# Shaping a nanobody against an SseB family protein

A glutamine on a helix of the target, an SseB family protein from Miniimonas arenae, meets the starting nanobody's framework, CDR2 and CDR3 all at once. Every structure and binding outcome here is a computed prediction, and nothing was measured in an experiment.

Target sequence: MAEPRRATPLEVAIRRATQGRVPTEVAVWSLYVATVFVLTPMTESGAPAPEGVQPLVLHREGKPFLAAFTHPDRVHPQFGEGRAVASLPGSVLLGAGAPEVGVVVNPATDIGFELPAEGLMAFRAVVQGPPPEEEGAAG

Starting nanobody: EVQLQASGGGLVQAGGSLRLSCAASRSIFSIYGMGWYRQAPGKQRELVASILSNGFTYYPDSVKGRFAISRDNAENTVYLQMNSLKPEDTAVYYCNTYLGSGREFWGQGTQVTVSS

Computed backbone of the complex, before any changes:
């Protein structure tokens, strides 16, 4: 009998948030501190491109989402062709998107988690804090 | 088990459009995702569109902006709208579906030929 892989702390947080047992913010902070996995274009040799990680982008209703996975075994093989699996700090993933780009973790699964672009921007504002006062950024 | 029937292929001039359909035989079970693949002679099969059960879509750069996948849940049918067709799009097109368990089911191919 094969031993099942233990749920990661992020997967536990996502499930609890989905069940309403913890606020959604717990899943977002768990994502921030986690290591996640993304699919990125490969070089000819099969290594990730040297310019850095470029996560797979999925779309829904015309809106883009960076796709991430809680573990390599969550990646459906059809998305993996021509791409390497790369690990990435969740803090980097959550800081990387353009203003209109959200994040989706484990898409279309019962341990999936979505953070639309506006929620992601609000979270980034919390993490970064207020702008420096010498710029006159009163607004 | 799921049986898939793809249709809508044919001969079209470059710049033209075709709409492919893939009907699934299951009457009550949801599918977790559907994909369209193509294979040209002497080439490996490649994914050209995917739609997940919750509506996320994916396209490789070679067809992005020209192809659109959509799903009719009431009919268990997936469509591939192909616009601005190029001779390089000539291939046999296949649909598949996959379940949450990871099992895949494939339809028979439909030929698309784009003449210059």
């Amino acid at each position: 009998m094969a031993e099942p892989r233990r749920a990661t702390p992020l997967e536990v947080a996502i499930r609890r948030a989905t069940q309403g047992r913890v606020p959604t913010e717990v899943a977002v902070w768990s994502l921030y501190v986690a290591t996640v996995f993304v699919l990125t274009p490969m070089t000819e040799s099969g290594a990730p491109a040297p310019e850095g990680v470029q996560p797979l982008v999925l779309h829904r209703e015309g809106k883009p989402f960076l796709a991430a996975f809680t573990h390599p075994d969550r990646v459906h093989p059809q998305f993996g062709e021509g791409r390497a699996v790369a690990s990435l700090p969740g803090s980097v993933l959550l800081g990387a998107g353009a203003p209109e780009v959200g994040v989706v973790v484990n898409p279309a699964t019962d341990i999936g988690f979505e953070l639309p672009a506006e929620g992601l921007m609000a979270f980034r504002a919390v993490v970064q804090g207020p702008p420096p006062e010498e710029e006159g950024a009163a607004g | 088990e799921v049986q898939l029937q793809a249709s809508g292929g044919g001969l079209v001039q470059a710049g033209g459009s075709l709409r492919l359909s893939c009907a699934a035989s299951r009457s009550i079970f949801s599918i977790y995702g559907m994909g369209w693949y193509r294979q040209a002679p002497g080439k490996q099969r490649e994914l050209v569109a995917s739609i997940l059960s919750n509506g996320f879509t994916y396209y490789p750069d070679s067809v992005k902006g020209r192809f659109a996948i959509s799903r009719d849940n009431a009919e268990n049918t997936v469509y591939l709208q192909m616009n601005s067709l190029k001779p390089e799009d000539t291939a046999v097109y296949y649909c598949n579906t996959y379940l949450g368990s990871g099992r895949e089911f494939w339809g028979q191919g439909t030929q698309v030929t784009v003449s210059s």

Numbering is sequential along each chain, not by an antibody scheme. That glutamine, target Gln78, initially touches binder Leu47 and hydrogen-bonds with binder Ser50 and Tyr98. Elsewhere, binder Thr57 pairs backbone to backbone with His59 on a target strand. Each round makes replacements in the running best, beginning with the starting nanobody.

## Round 1

Q: What does changing glutamate 104 to tyrosine in CDR3 do?

A: The variant is predicted to bind much more weakly. The glutamate only grazes target His76, whereas the tyrosine lies against target Pro77 and Gln78 and hydrogen-bonds to the latter's backbone. Binder Tyr98 loses its packing on that glutamine, suggesting that the rings compete for space.

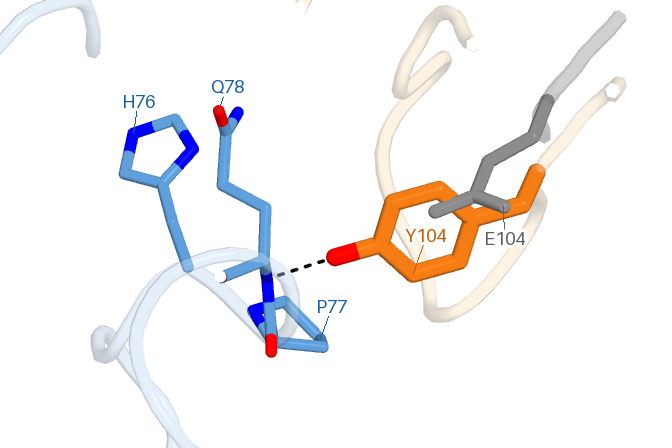
Glutamate 104 to tyrosine near target His76, Pro77 and Gln78, with the old side chain gray, the new one orange and target residues blue. Dashes in these pictures mark polar contacts in a single prediction; the description keeps to bonds found in a majority of the models.

## Round 2

Q: How does CDR2 take leucine 52 to isoleucine with phenylalanine 56 to histidine?

A: This design is predicted to bind far more weakly, with no reliable placement on the target. Binder Leu52 normally rests on target Phe79, Pro107 and Ala108, and binder Phe56 sits among target Leu58, Arg60, Phe65, Val104 and Glu114. Altered branching or a more polar ring could spoil this largely hydrophobic fit.

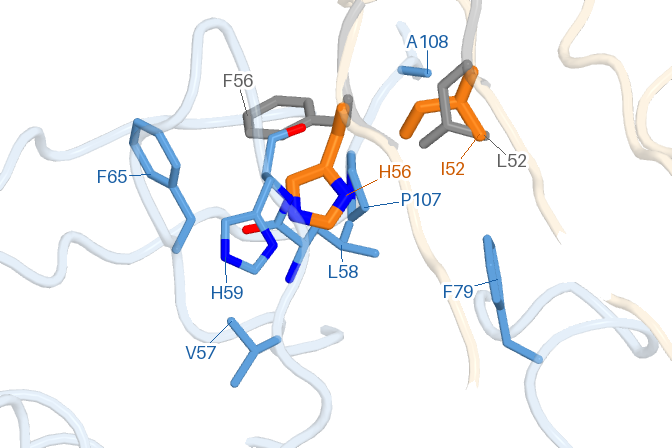
Leucine 52 to isoleucine and phenylalanine 56 to histidine, overlaid on the earlier pose near target Leu58, Phe65 and Phe79.

## Round 3

Q: What follows from glycine 33 to serine in CDR1?

A: The nanobody is predicted to bind more tightly and becomes the running best. Glycine makes no lasting contact, but serine's small polar side chain hydrogen-bonds to target Gln78. That apparently outweighs binder Tyr58's lost packing against target Arg83.

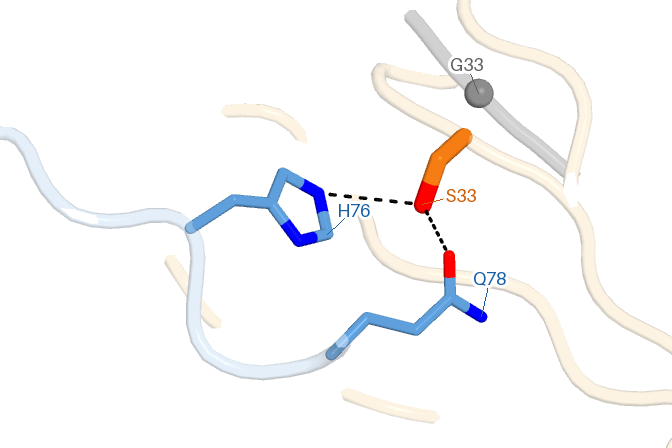
Glycine 33 to serine beside target His76 and Gln78.

## Round 4

Q: What about serine 30 to asparagine in CDR1 with glycine 100 to arginine in CDR3?

A: Tighter binding is predicted, and both are carried forward. Position 30 has no steady contact either way. Unlike the glycine, binder Arg100 reaches the backbone of target Ala108 with a hydrogen bond, and binder Tyr32 gains packing on target Phe79. The arginine seems the likelier contributor, though it is not tested alone.

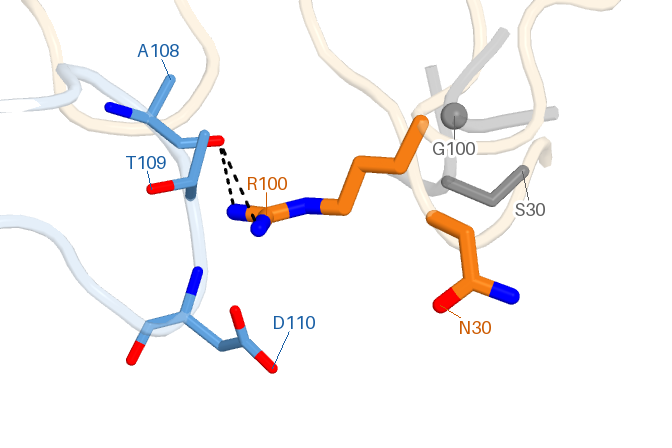
Glycine 100 to arginine and serine 30 to asparagine, with target Ala108, Thr109 and Asp110.

## Round 5

Q: Does isoleucine 31 to valine in CDR1 matter?

A: Predicted binding is about the same, so the running best stays. Neither side chain steadily touches the target, and binder Tyr58 loses contact with target Leu58 at no evident cost.

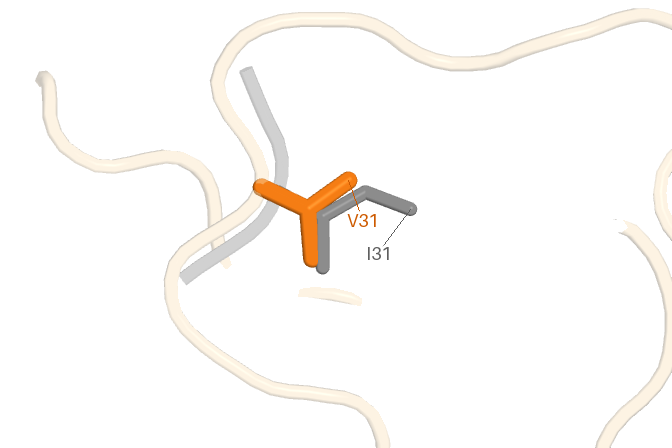
Isoleucine 31 to valine, with no target residue close enough to draw.

## Round 6

Q: How do leucine 52 to isoleucine, asparagine 54 to phenylalanine and tyrosine 58 to phenylalanine fare in CDR2?

A: The result is predicted to bind much more weakly, and no convincing complex emerges. The replacements alter the leucine against target Phe79, put a bulky ring where asparagine meets target Arg60 and Ala108, and remove the hydroxyl available to target Arg83. Any of these could be responsible.

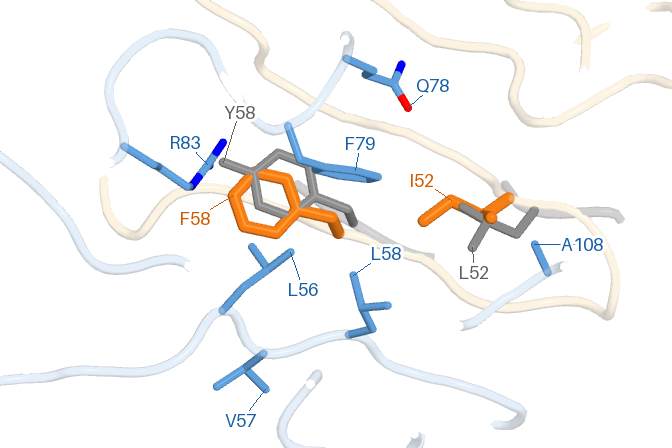
Tyrosine 58 to phenylalanine and leucine 52 to isoleucine near target Leu56, Phe79, Arg83 and Ala108.

## Round 7

Q: What comes of glycine 55 to leucine and tyrosine 58 to phenylalanine in CDR2, plus tyrosine 98 to aspartate in CDR3?

A: This combination is predicted to bind more weakly. Binder Leu55 gains packing on target Arg60, but binder Phe58, while still against target Leu56, Leu58 and Phe79, cannot hydrogen-bond to target Arg83. The aspartate bonds to target His76 but leaves target Gln78, which also loses its bond from binder Tyr37. The lost hydrogen bonds may outweigh the gains.

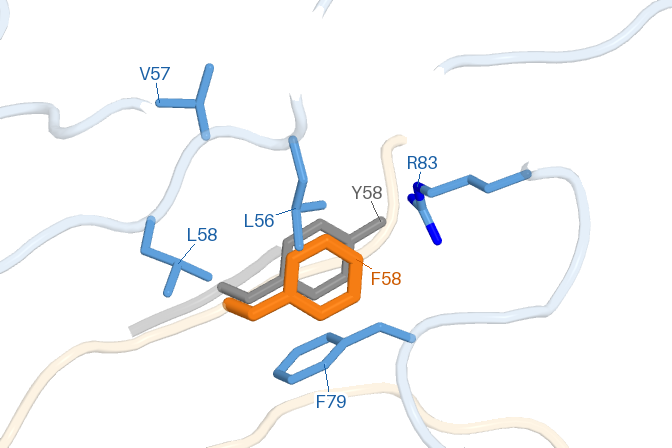
Tyrosine 58 to phenylalanine among target Leu56, Leu58, Phe79 and Arg83.

## Round 8

Q: What happens with tyrosine 32 to methionine, tyrosine 58 to arginine and leucine 99 to phenylalanine, one in each CDR?

A: Far weaker binding is predicted, without a dependable bound arrangement. The binder gives up a ring that lies against target His76, Phe79 and Ala108, and its new arginine may repel target Arg83. The leucine only brushes target His76, but its replacement cannot be ruled out as a cause.

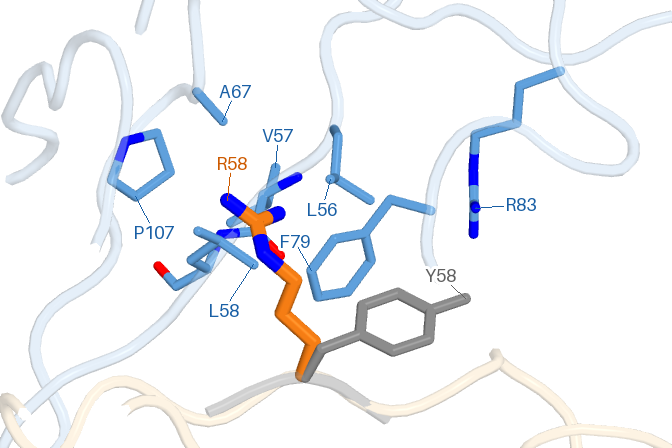
Tyrosine 58 to arginine, overlaid on the earlier pose near target Leu56, Phe79 and Arg83.

## Round 9

Q: What is the effect of isoleucine 28 to leucine in CDR1?

A: The variant is predicted to bind about as tightly and is not kept. Neither isomer holds a contact with the target, which probably explains the tolerance.

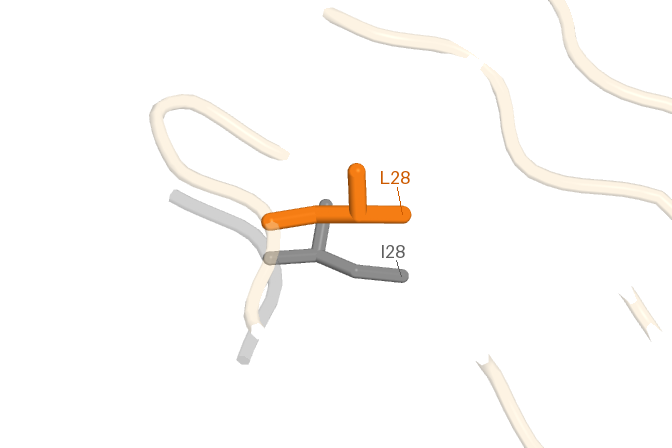
Isoleucine 28 to leucine, with no target residue within drawing range.

## Round 10

Q: And isoleucine 28 to leucine together with asparagine 54 to glycine?

A: Predicted binding hardly changes, and neither is retained. Binder Gly54 keeps the backbone hydrogen bond to target Arg60, which needs no side chain, while binder Ser53 takes over the packing on target Ala108.

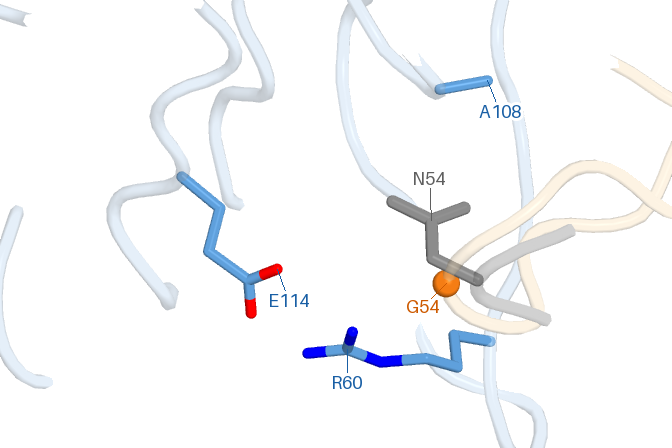
Asparagine 54 to glycine near target Arg60, Ala108 and Glu114.

## Round 11

Q: How does the binder respond to tyrosine 58 to methionine and tyrosine 98 to methionine?

A: It is predicted to bind much more weakly. Binder Met58 preserves the hydrophobic contacts but not the hydrogen bond to target Arg83. Binder Met98 still touches target His76, yet both it and binder Leu47 lose target Gln78. Flexible nonpolar chains seem unable to replace at least one of these tyrosines.

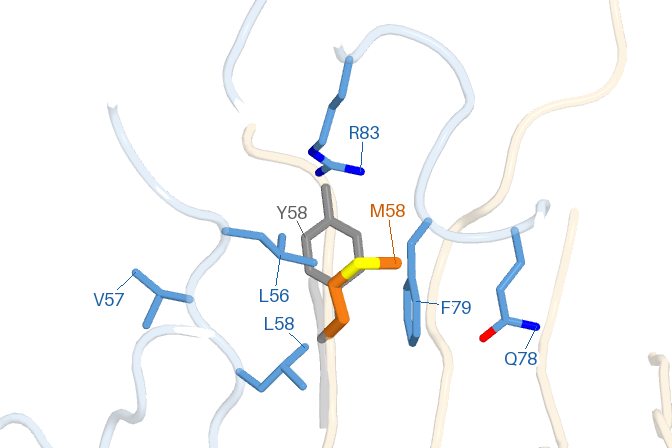
Tyrosine 58 to methionine near target Leu56, Leu58, Phe79 and Arg83.

## Round 12

Q: What does glycine 55 to isoleucine do in CDR2?

A: The prediction is much weaker binding. Isoleucine presses on target Arg60, which glycine only skims, and binder Phe56 gains target Pro107. However, binder Leu52 loses that proline, and binder Asn54 loses both its backbone bond to target Arg60 and its contact with target Ala108. A side chain branched so near the backbone probably distorts the turn.

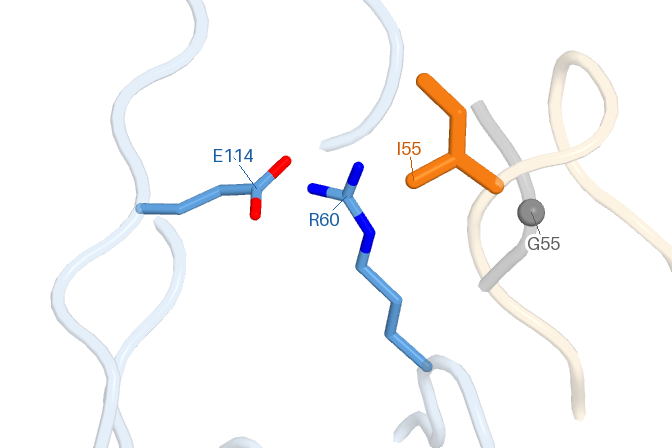
Glycine 55 to isoleucine beside target Arg60 and Glu114.

## Round 13

Q: Where does leucine 52 to valine, with asparagine 96 to phenylalanine in CDR3, lead?

A: The design is predicted to bind far more weakly. The shorter valine reaches target Phe79 but not Pro107 or Ala108. The new ring settles against target Gln78, which the asparagine hardly meets, and binder Tyr37 loses its bond there. Either loss may outweigh the gains: a hydrogen bond from binder Tyr32 to target Pro107's backbone and a salt bridge from binder Arg45 to target Glu81.

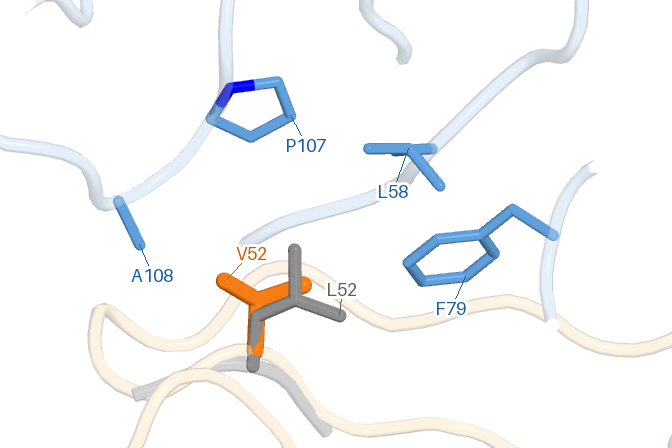
Leucine 52 to valine near target Phe79, Pro107 and Ala108.

## Round 14

Q: What about isoleucine 28 to leucine and phenylalanine 29 to serine in CDR1, with serine 50 to tyrosine in CDR2?

A: This variant is predicted to bind more tightly, and all three enter the running best. Positions 28 and 29 remain without steady contacts. Position 50 trades a hydrogen bond to target Gln78 for ring packing across target Leu58, Gln78 and Phe79, where binder Leu47 and Tyr58 give up contacts. Binder Tyr32 and Ser33 now lean on the glutamine, and Tyr32 bonds to target Pro107's backbone. Better filling by the new ring is a plausible cause, though no variant isolates it.

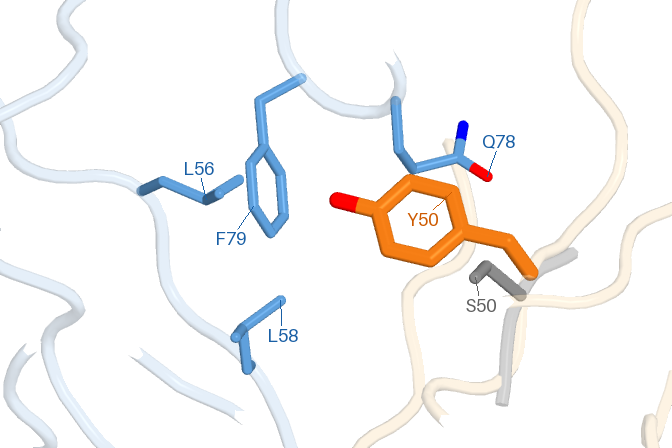
Serine 50 to tyrosine among target Leu58, Gln78 and Phe79.

## Round 15

Q: How do tyrosine 58 to tryptophan and tyrosine 98 to aspartate fare?

A: Much weaker binding is predicted. Tryptophan contacts target Leu56, Leu58 and Arg83 but lacks the hydrogen bond to that arginine. Aspartate retains target His76 while losing Pro77 and Gln78. Binder Tyr32 and Ser33 also stop packing on the glutamine, and binder Leu99 loses its backbone bond to the histidine, suggesting a wider loosening.

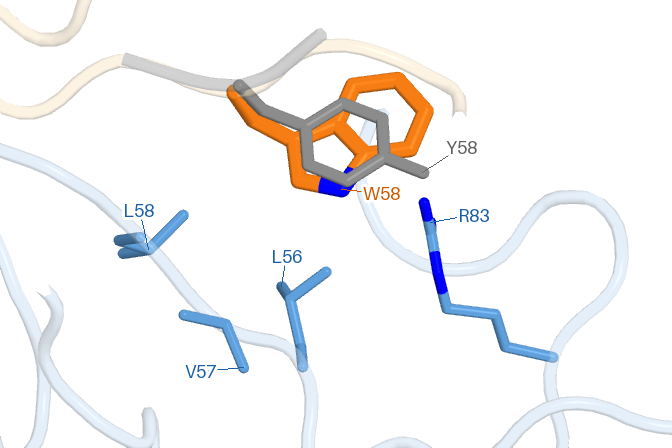
Tyrosine 58 to tryptophan near target Leu56, Leu58 and Arg83.

## Round 16

Q: What results from tyrosine 50 to tryptophan?

A: The nanobody is predicted to bind more weakly. Both rings touch target Leu58, Gln78 and Phe79, so the contacts do not explain the difference.

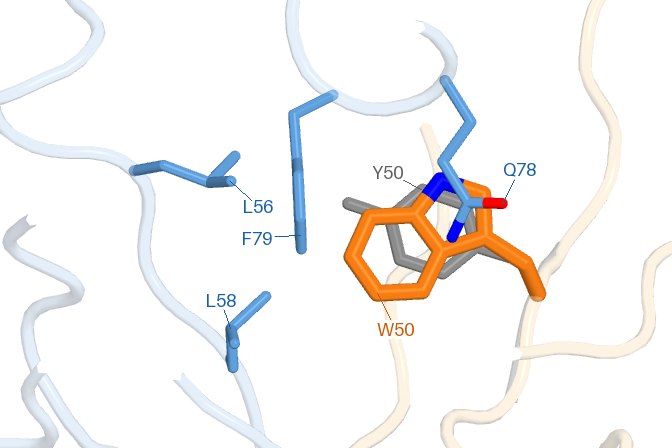
Tyrosine 50 to tryptophan beside target Leu58, Gln78 and Phe79.

## Round 17

Q: What happens with glycine 55 to aspartate, phenylalanine 56 to lysine and leucine 99 to isoleucine?

A: The variant is predicted to bind far more weakly and cannot be placed with confidence. Lysine would bring a charge to the hydrophobic patch around target Leu58, Phe65 and Val104. Aspartate might also strain the turn, or isoleucine disturb the backbone bond to target His76.

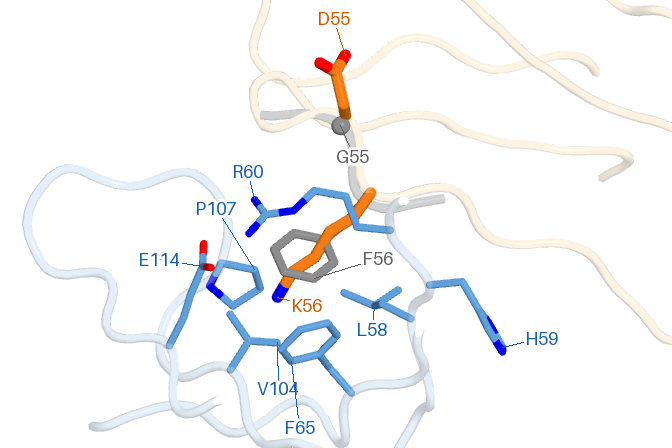
Phenylalanine 56 to lysine and glycine 55 to aspartate, overlaid on the earlier pose near target Arg60, Phe65 and Val104.

## What this target wants

The overall best comes from round 14 and is predicted to bind far more tightly than the start. It carries the new residues Leu28, Ser29, Asn30, Ser33, Tyr50 and Arg100.

Final nanobody: EVQLQASGGGLVQAGGSLRLSCAASRSLSNIYSMGWYRQAPGKQRELVAYILSNGFTYYPDSVKGRFAISRDNAENTVYLQMNSLKPEDTAVYYCNTYLRSGREFWGQGTQVTVSS

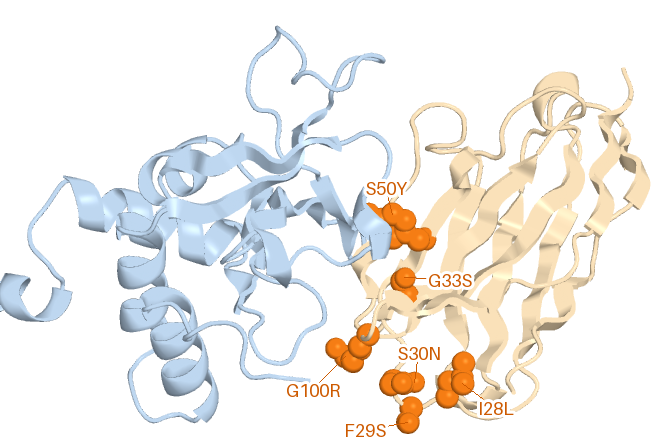
The whole final complex, with the target pale blue, the binder pale orange and side chains that differ from the start as orange spheres.

The predictions favor surrounding target Gln78 and Phe79 with hydroxyls and rings: binder Ser33 and Tyr37 for hydrogen bonds, and Tyr32, Tyr50 and Tyr98 for packing. In CDR2 they favor leucine at 52 to reach target Pro107 and Ala108, glycine at 55, phenylalanine at 56 for the hydrophobic patch, backbone pairing at 57, and tyrosine at 58 to bond with target Arg83. A long hydrogen-bond donor at binder position 100 may help, while positions 28, 31 and 54 tolerate leucine, valine and glycine respectively.

They disfavor isoleucine at binder position 55, tyrosine at 104 and, less sharply, tryptophan in place of tyrosine at 50. Every design replacing binder Leu52, Phe56, Tyr58 or Tyr98 is also predicted to bind more weakly, although none of those replacements is tested alone.